Researcher: The target is a DUF222 domain-containing protein from Chloroflexota.

Target sequence: MTVKERSQDLNMVVEIVREHLFAHLDDSDLCKDMCAVIAINLRRIHEDTEKSANAWDKRAYHSKADALRREMSWALPMAQLAESLAYNARRFTAEDLDRLMDMLPDAYEMPKRPRFRNVEVMRGAAAAARQTLLRKR

Starting minibinder: SEEYFNALMTVLAGASNPDDPDFDEISTKALKKTLEFLQNRPEEVDQDTRDFSRRVINEMKKVAEEEGYPEILSLAKQILAELAK

Computed backbone of the complex, before any changes:
């Protein structure tokens, strides 16, 4: 995963959390599908972070590896919360959104250019990703 | 793997806005990989994933028709044909 690709995945997560979940709180099924998309993206970011940090460790740049792991340490816990909300919650609530927002670092601002034209494209994502996300690595 | 394919679909879902200057590059790259996966590993994509993917690819097809992206339109049509098998 390139730096550009990681940034694009992050921008999708930020856009969903800061805008689209709030705008669709009356549609729990769509919000759960959005949570599945969040979980997929954050697991990719976590795995890429670990790969990059391991490469730094292999080259004896341990301080750089540790800094990257600390910077991105929020990604896996937030992915796990999103997975739980997608598959275990009876419905998605404003309190659930607050929990997700609390986990997203404040430094990540809403992207200036939206990536989603139509959020309905995410409908069905939870069903599609169920086997992948519930099968722990 | 199915995990890789699901990641491709989320990339395409979040690449649905042609006002993004990276839209063409992101979409074309992900669509080519999606088509290759379906041609080589169709059995790894279950019905729930096929249903979700059809929704994502139909949106890409609609955008490509409306905004004039003939390569993206061609790839989307080929992917829809593979999903129908």

Modeller: All structures and outcomes here are computed predictions, untested by experiment.

Researcher: What about mutating glutamate 2 to aspartate and alanine 15 to leucine, in the binder's first helix?

Modeller: Together they are predicted to improve binding, and this candidate becomes the parent. Asp2 forms a salt bridge with target Arg135 that Glu2 lacked, while Leu15, like the alanine, only grazes the target. The binder also shifts, settling its Phe5 against target Ile40, Ala128 and Ala129, so the credit cannot be divided.

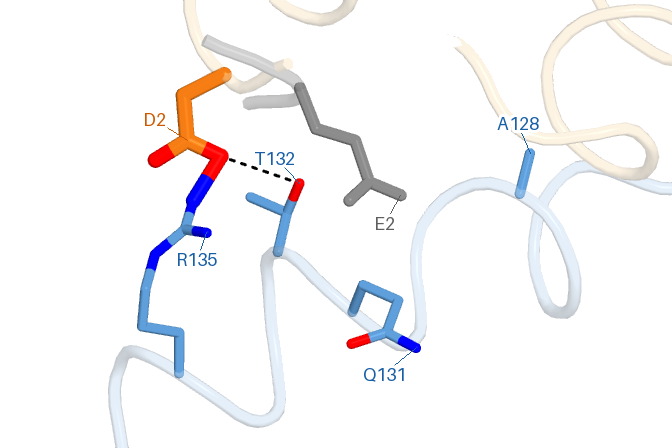
Glutamate 2 to aspartate near target Thr132 and Arg135, with the old side chain gray, the new orange and target residues blue. Dashes in these pictures mark polar contacts in a single prediction; some don't hold up in repeat predictions, and the text doesn't count them.

Researcher: And leucine 12 to glutamate with glycine 14 to lysine, in the same helix?

Modeller: A large predicted loss. Binder Leu12 nestles against target Met12, Val37 and Val121, whereas glutamate makes only glancing contact. Position 14 skims target Gln8 either way. A charge probably suits that hydrophobic patch poorly.

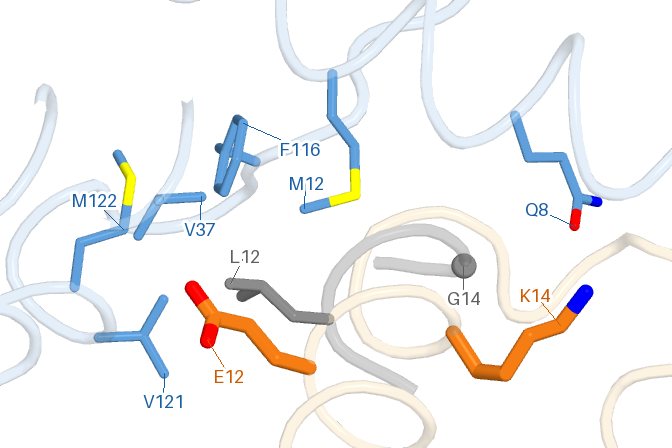
Leucine 12 to glutamate and glycine 14 to lysine, with target Gln8, Met12, Val37 and Val121.

Researcher: Alanine 13 to leucine, plus glutamate 25 to leucine in helix 2?

Modeller: That scores below the parent. Leu13 extends the alanine's contact with target Gln8 to Asp9 and Met12, but binder Leu12 loses target Met12, perhaps through crowding. Neither residue at 25 makes steady contact.

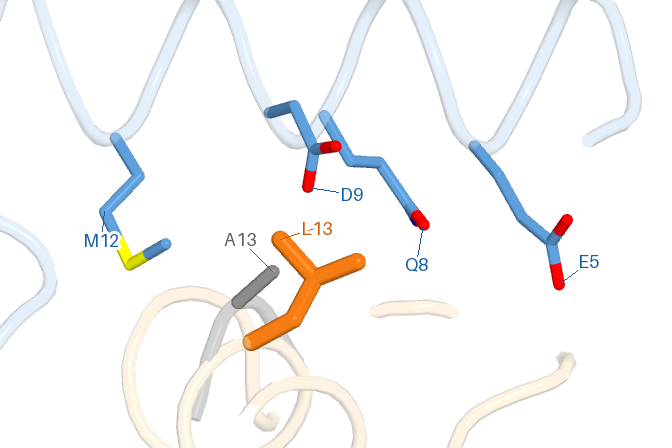
Alanine 13 to leucine, with target Gln8, Asp9 and Met12.

Researcher: Asparagine 17 to glutamine in the first loop, with glutamate 59 to leucine in helix 3?

Modeller: Predicted binding is about level, so the parent stays. Gln17 hydrogen-bonds to target Asn11 and the backbone of Gln8, which asparagine only brushed, yet no benefit shows. Leu59 rests on target Val121 as glutamate did.

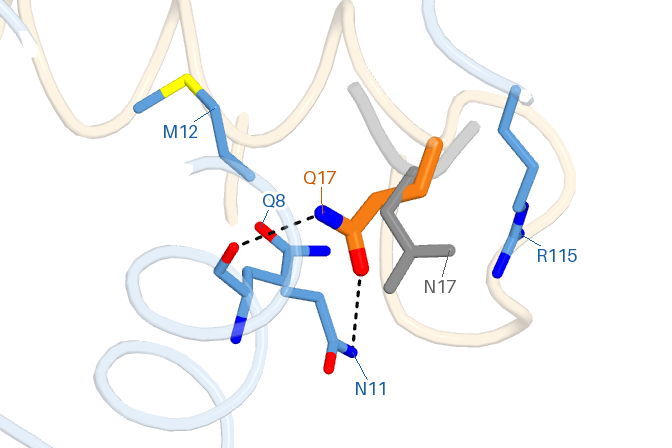
Asparagine 17 to glutamine, with target Gln8, Asn11 and Arg115.

Researcher: What if aspartate 20 goes to glutamate in that loop, and phenylalanine 52 to glutamate in helix 3?

Modeller: That is expected to hurt badly. The Phe52 ring covers target Met122, Gly124, Ala125 and Ala128, and glutamate keeps only the alanines. Position 20 remains marginal, so the likelier cause is replacing a broad nonpolar face with a charge.

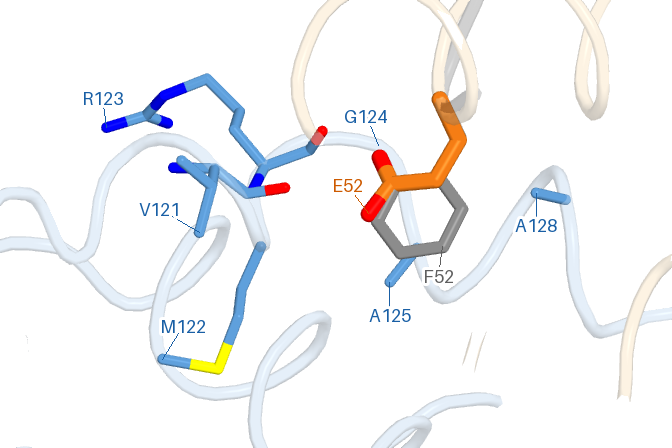
Phenylalanine 52 to glutamate, with target Met122, Gly124, Ala125 and Ala128.

Researcher: Serine 16 to alanine at the end of helix 1, and isoleucine 26 to valine in helix 2?

Modeller: It scores alongside the parent. Ala16 keeps the serine's contacts with target Met12 and Phe116, suggesting the hydroxyl is dispensable. The shorter Val26 holds target Lys4 and Gln8 but drops Glu5.

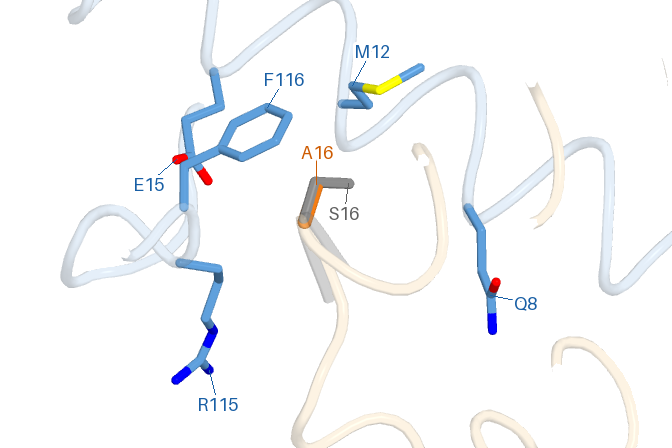
Serine 16 to alanine, with target Met12 and Phe116.

Researcher: Proline 18 to aspartate in the loop, with threonine 49 to phenylalanine in helix 3?

Modeller: Little predicted change. Asp18 swaps the proline's contact with target Arg115 for a salt bridge to Arg117. Phe49 leans on target Ala128 but cannot supply threonine's hydrogen bond to its backbone. The trades may cancel.

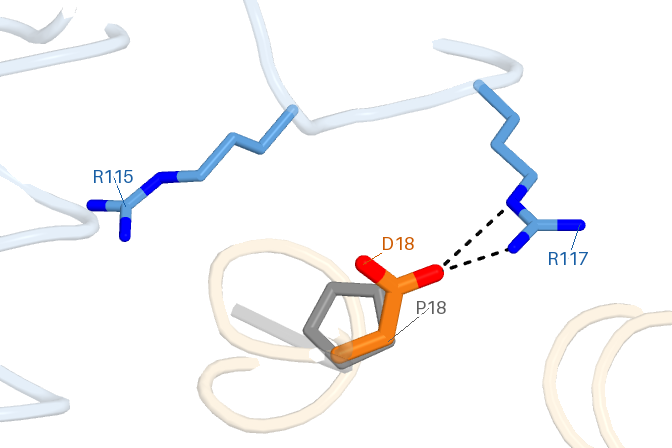
Proline 18 to aspartate, with target Arg115 and Arg117.

Researcher: Phenylalanine 5 to leucine in helix 1, and aspartate 48 to serine in helix 3?

Modeller: This scores far below the parent. Leu5 loses the ring's hold on target Ile40, Ala128 and Ala129, the binder shifts, and its Asp2 parts from target Arg135. Ser48 still touches target Ala127, so I suspect the lost packing at position 5.

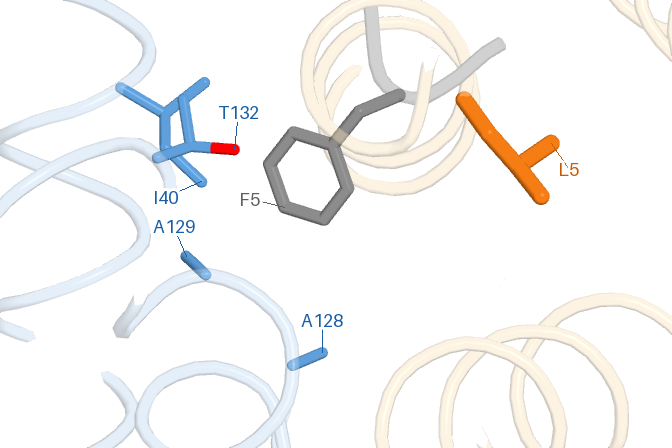
Phenylalanine 5 to leucine, with target Ile40, Ala128 and Ala129.

Researcher: Serine 16 to glycine, with glutamate 25 to methionine?

Modeller: Predicted binding hardly moves. Gly16 gives up the serine's packing against target Met12 and Phe116, so that packing seems to matter little. Position 25 still has no steady partner.

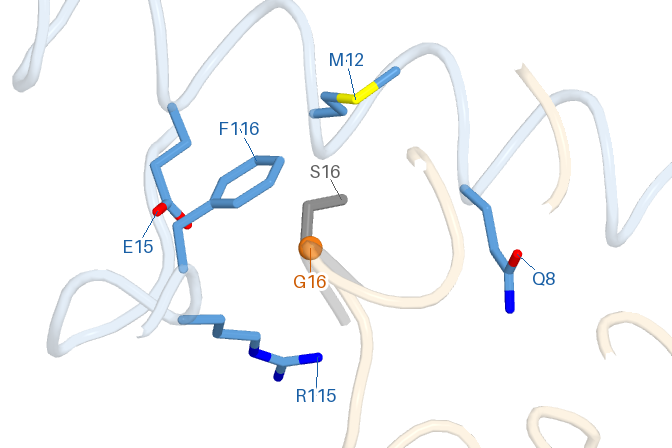
Serine 16 to glycine, with target Met12, Glu15 and Phe116.

Researcher: Phenylalanine 5 to methionine, and its neighbor asparagine 6 to aspartate?

Modeller: The pair is expected to help, and gives the new parent. Met5 loses target Ala129 but keeps Ile40 and Ala128, perhaps because its flexible chain fits where branched leucine does not. Asn6 only grazed target Arg44, while the negative Asp6 forms a salt bridge and a backbone hydrogen bond with it. Binder Met9 also gains contact with target Asn41 and Arg44. The charge pairing is a plausible cause, though neither mutation appears alone.

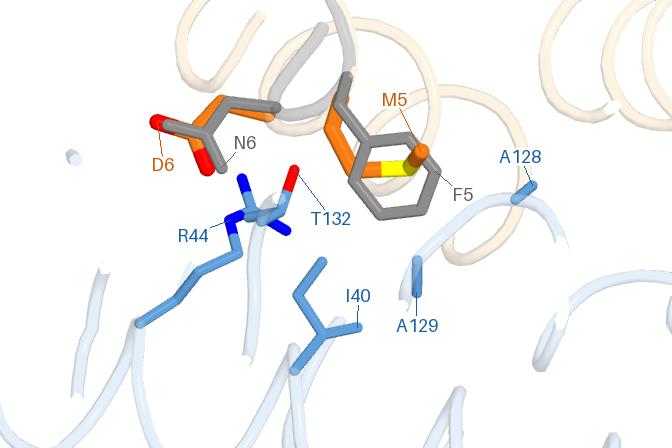
Phenylalanine 5 to methionine and asparagine 6 to aspartate, with target Ile40, Arg44 and Ala128.

Researcher: In helix 3, arginine 55 to lysine and glutamate 67 to isoleucine?

Modeller: It roughly ties with the parent. Lys55 loses arginine's hydrogen bond to the backbone of target Arg123, and Ile67 loses the salt bridge to target Arg117. Neither link appears essential.

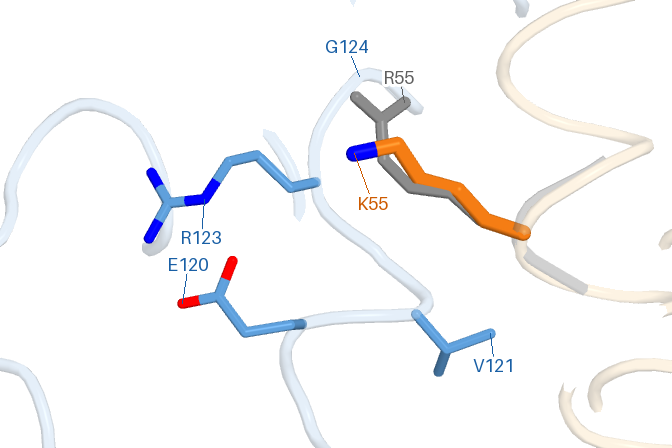
Arginine 55 to lysine, with target Glu120, Val121 and Arg123.

Researcher: Alanine 13 to lysine, with aspartate 48 to glutamate?

Modeller: They are predicted to impair binding. Lys13 gains a salt bridge with target Asp9, but loses the alanine's contact with Met12 and brings positive charge near Arg44. Binder Asp6 and Met9 both loosen their hold on that arginine, while position 48 keeps target Ala127. As with leucine, position 13 may lack room.

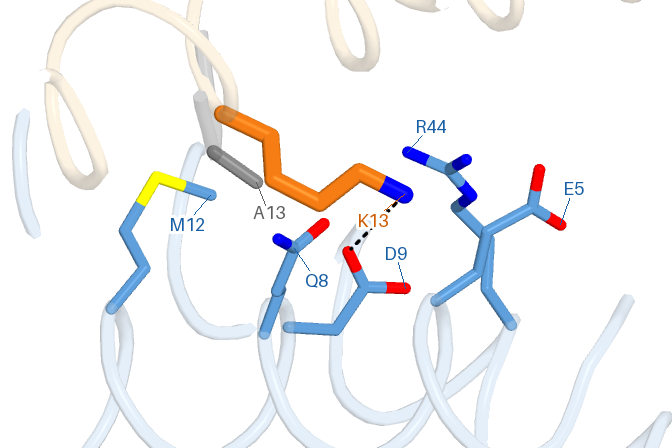
Alanine 13 to lysine, with target Asp9, Met12 and Arg44.

Researcher: Arginine 55 to serine and valine 56 to leucine?

Modeller: No clear predicted gain or loss. Ser55 lets go of target Arg123, again without evident cost, and Leu56 preserves the valine's nonpolar contact with target Val121.

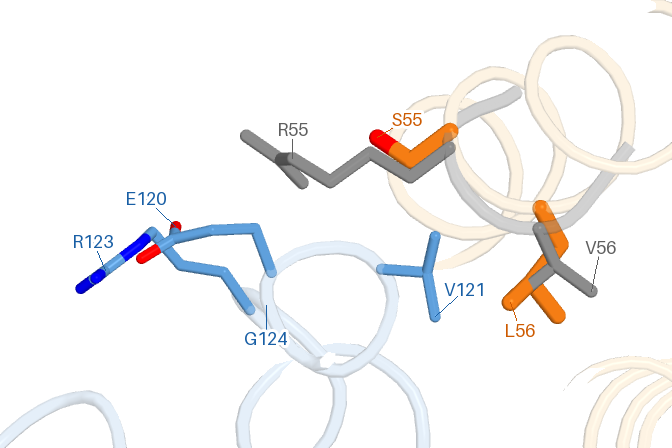
Arginine 55 to serine and valine 56 to leucine, with target Val121 and Arg123.

Researcher: Lysine 29 to phenylalanine in helix 2, and glutamate 59 to aspartate?

Modeller: The score stays close to the parent's. Phe29 forfeits the lysine's salt bridge with target Glu5 and finds no replacement, while the shorter Asp59 still reaches target Val121.

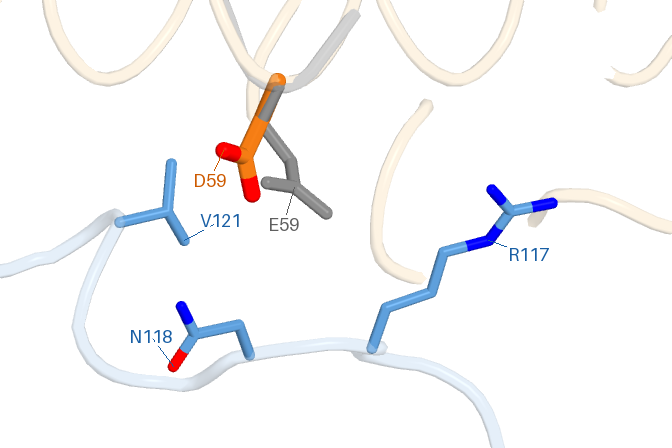
Glutamate 59 to aspartate, with target Arg117 and Val121.

Researcher: Phenylalanine 23 to isoleucine in helix 2, with glutamate 59 to lysine?

Modeller: A predicted loss, which their own contacts don't explain. Position 23 still skims target Gln8, and position 59 still meets target Val121. Lysine may be unwelcome near the target's arginine-rich loop, or removing the ring may disturb the binder's own packing.

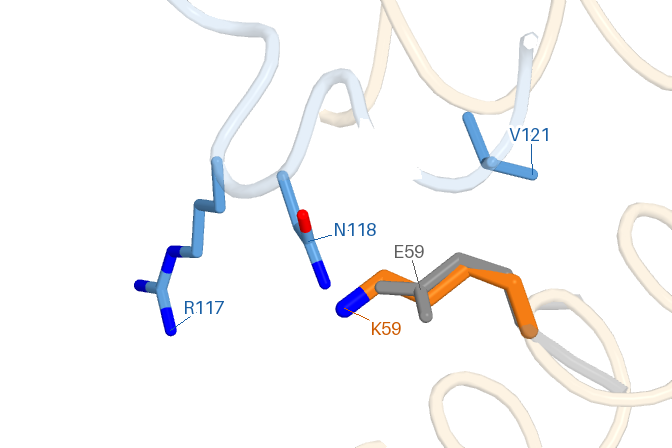
Glutamate 59 to lysine, with target Arg117, Asn118 and Val121.

Researcher: Methionine 5 to glutamine, and glutamate 43 to aspartate in the loop before helix 3?

Modeller: The predictions barely separate it from the parent. Gln5 drops target Ala128 but retains Ile40, which suggests that reaching Ile40 matters more than being strictly nonpolar. Position 43 has no lasting target contact either way.

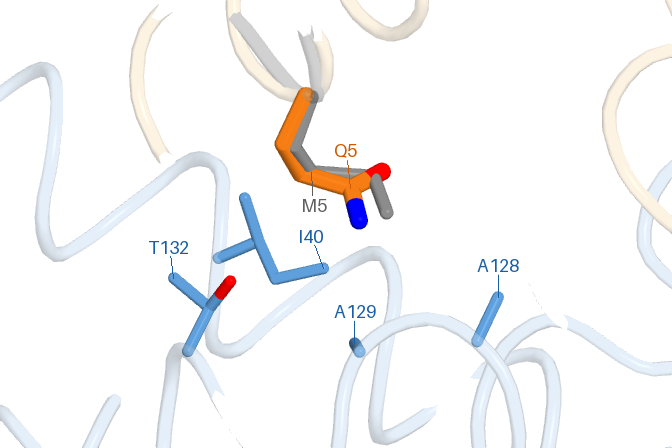
Methionine 5 to glutamine, with target Ile40 and Ala128.

Researcher: Which design comes out best overall?

Modeller: The one carrying Asp2, Met5, Asp6 and Leu15. It scores far above the start, with a confidently predicted interface.

Final sequence: SDEYMDALMTVLAGLSNPDDPDFDEISTKALKKTLEFLQNRPEEVDQDTRDFSRRVINEMKKVAEEEGYPEILSLAKQILAELAK

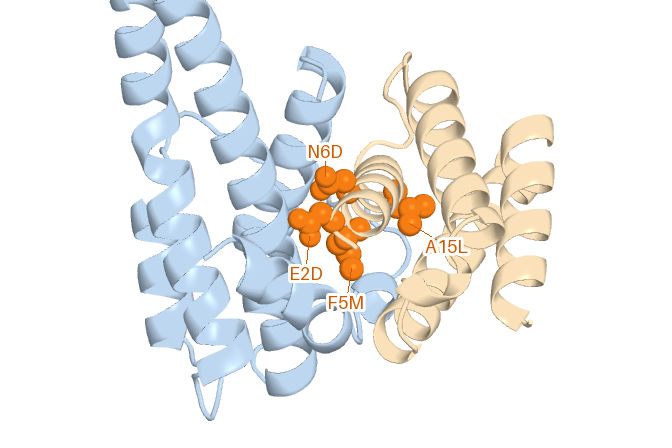
The final complex, with the target pale blue, the binder pale orange and side chains that differ from the start as orange spheres.

Researcher: What does this target want from a binder?

Modeller: The predictions favor nonpolar anchors flanked by acids, though paired mutations make each assignment an inference. Binder Leu12 fills the patch around target Met12, Val37 and Val121, and Phe52 covers the stretch from target Met122 to Ala128. Position 5 should reach target Ile40, as methionine, phenylalanine and glutamine do. Aspartates at 2 and 6 complement target Arg135 and Arg44, and position 13 seems best kept small.

Binder positions 16 and 55 tolerate change, and the salt bridges from 29 and 67 look optional. The predictions argue against glutamate at 12 or 52, leucine at 5, leucine or lysine at 13 and, less clearly, isoleucine at 23 combined with lysine at 59.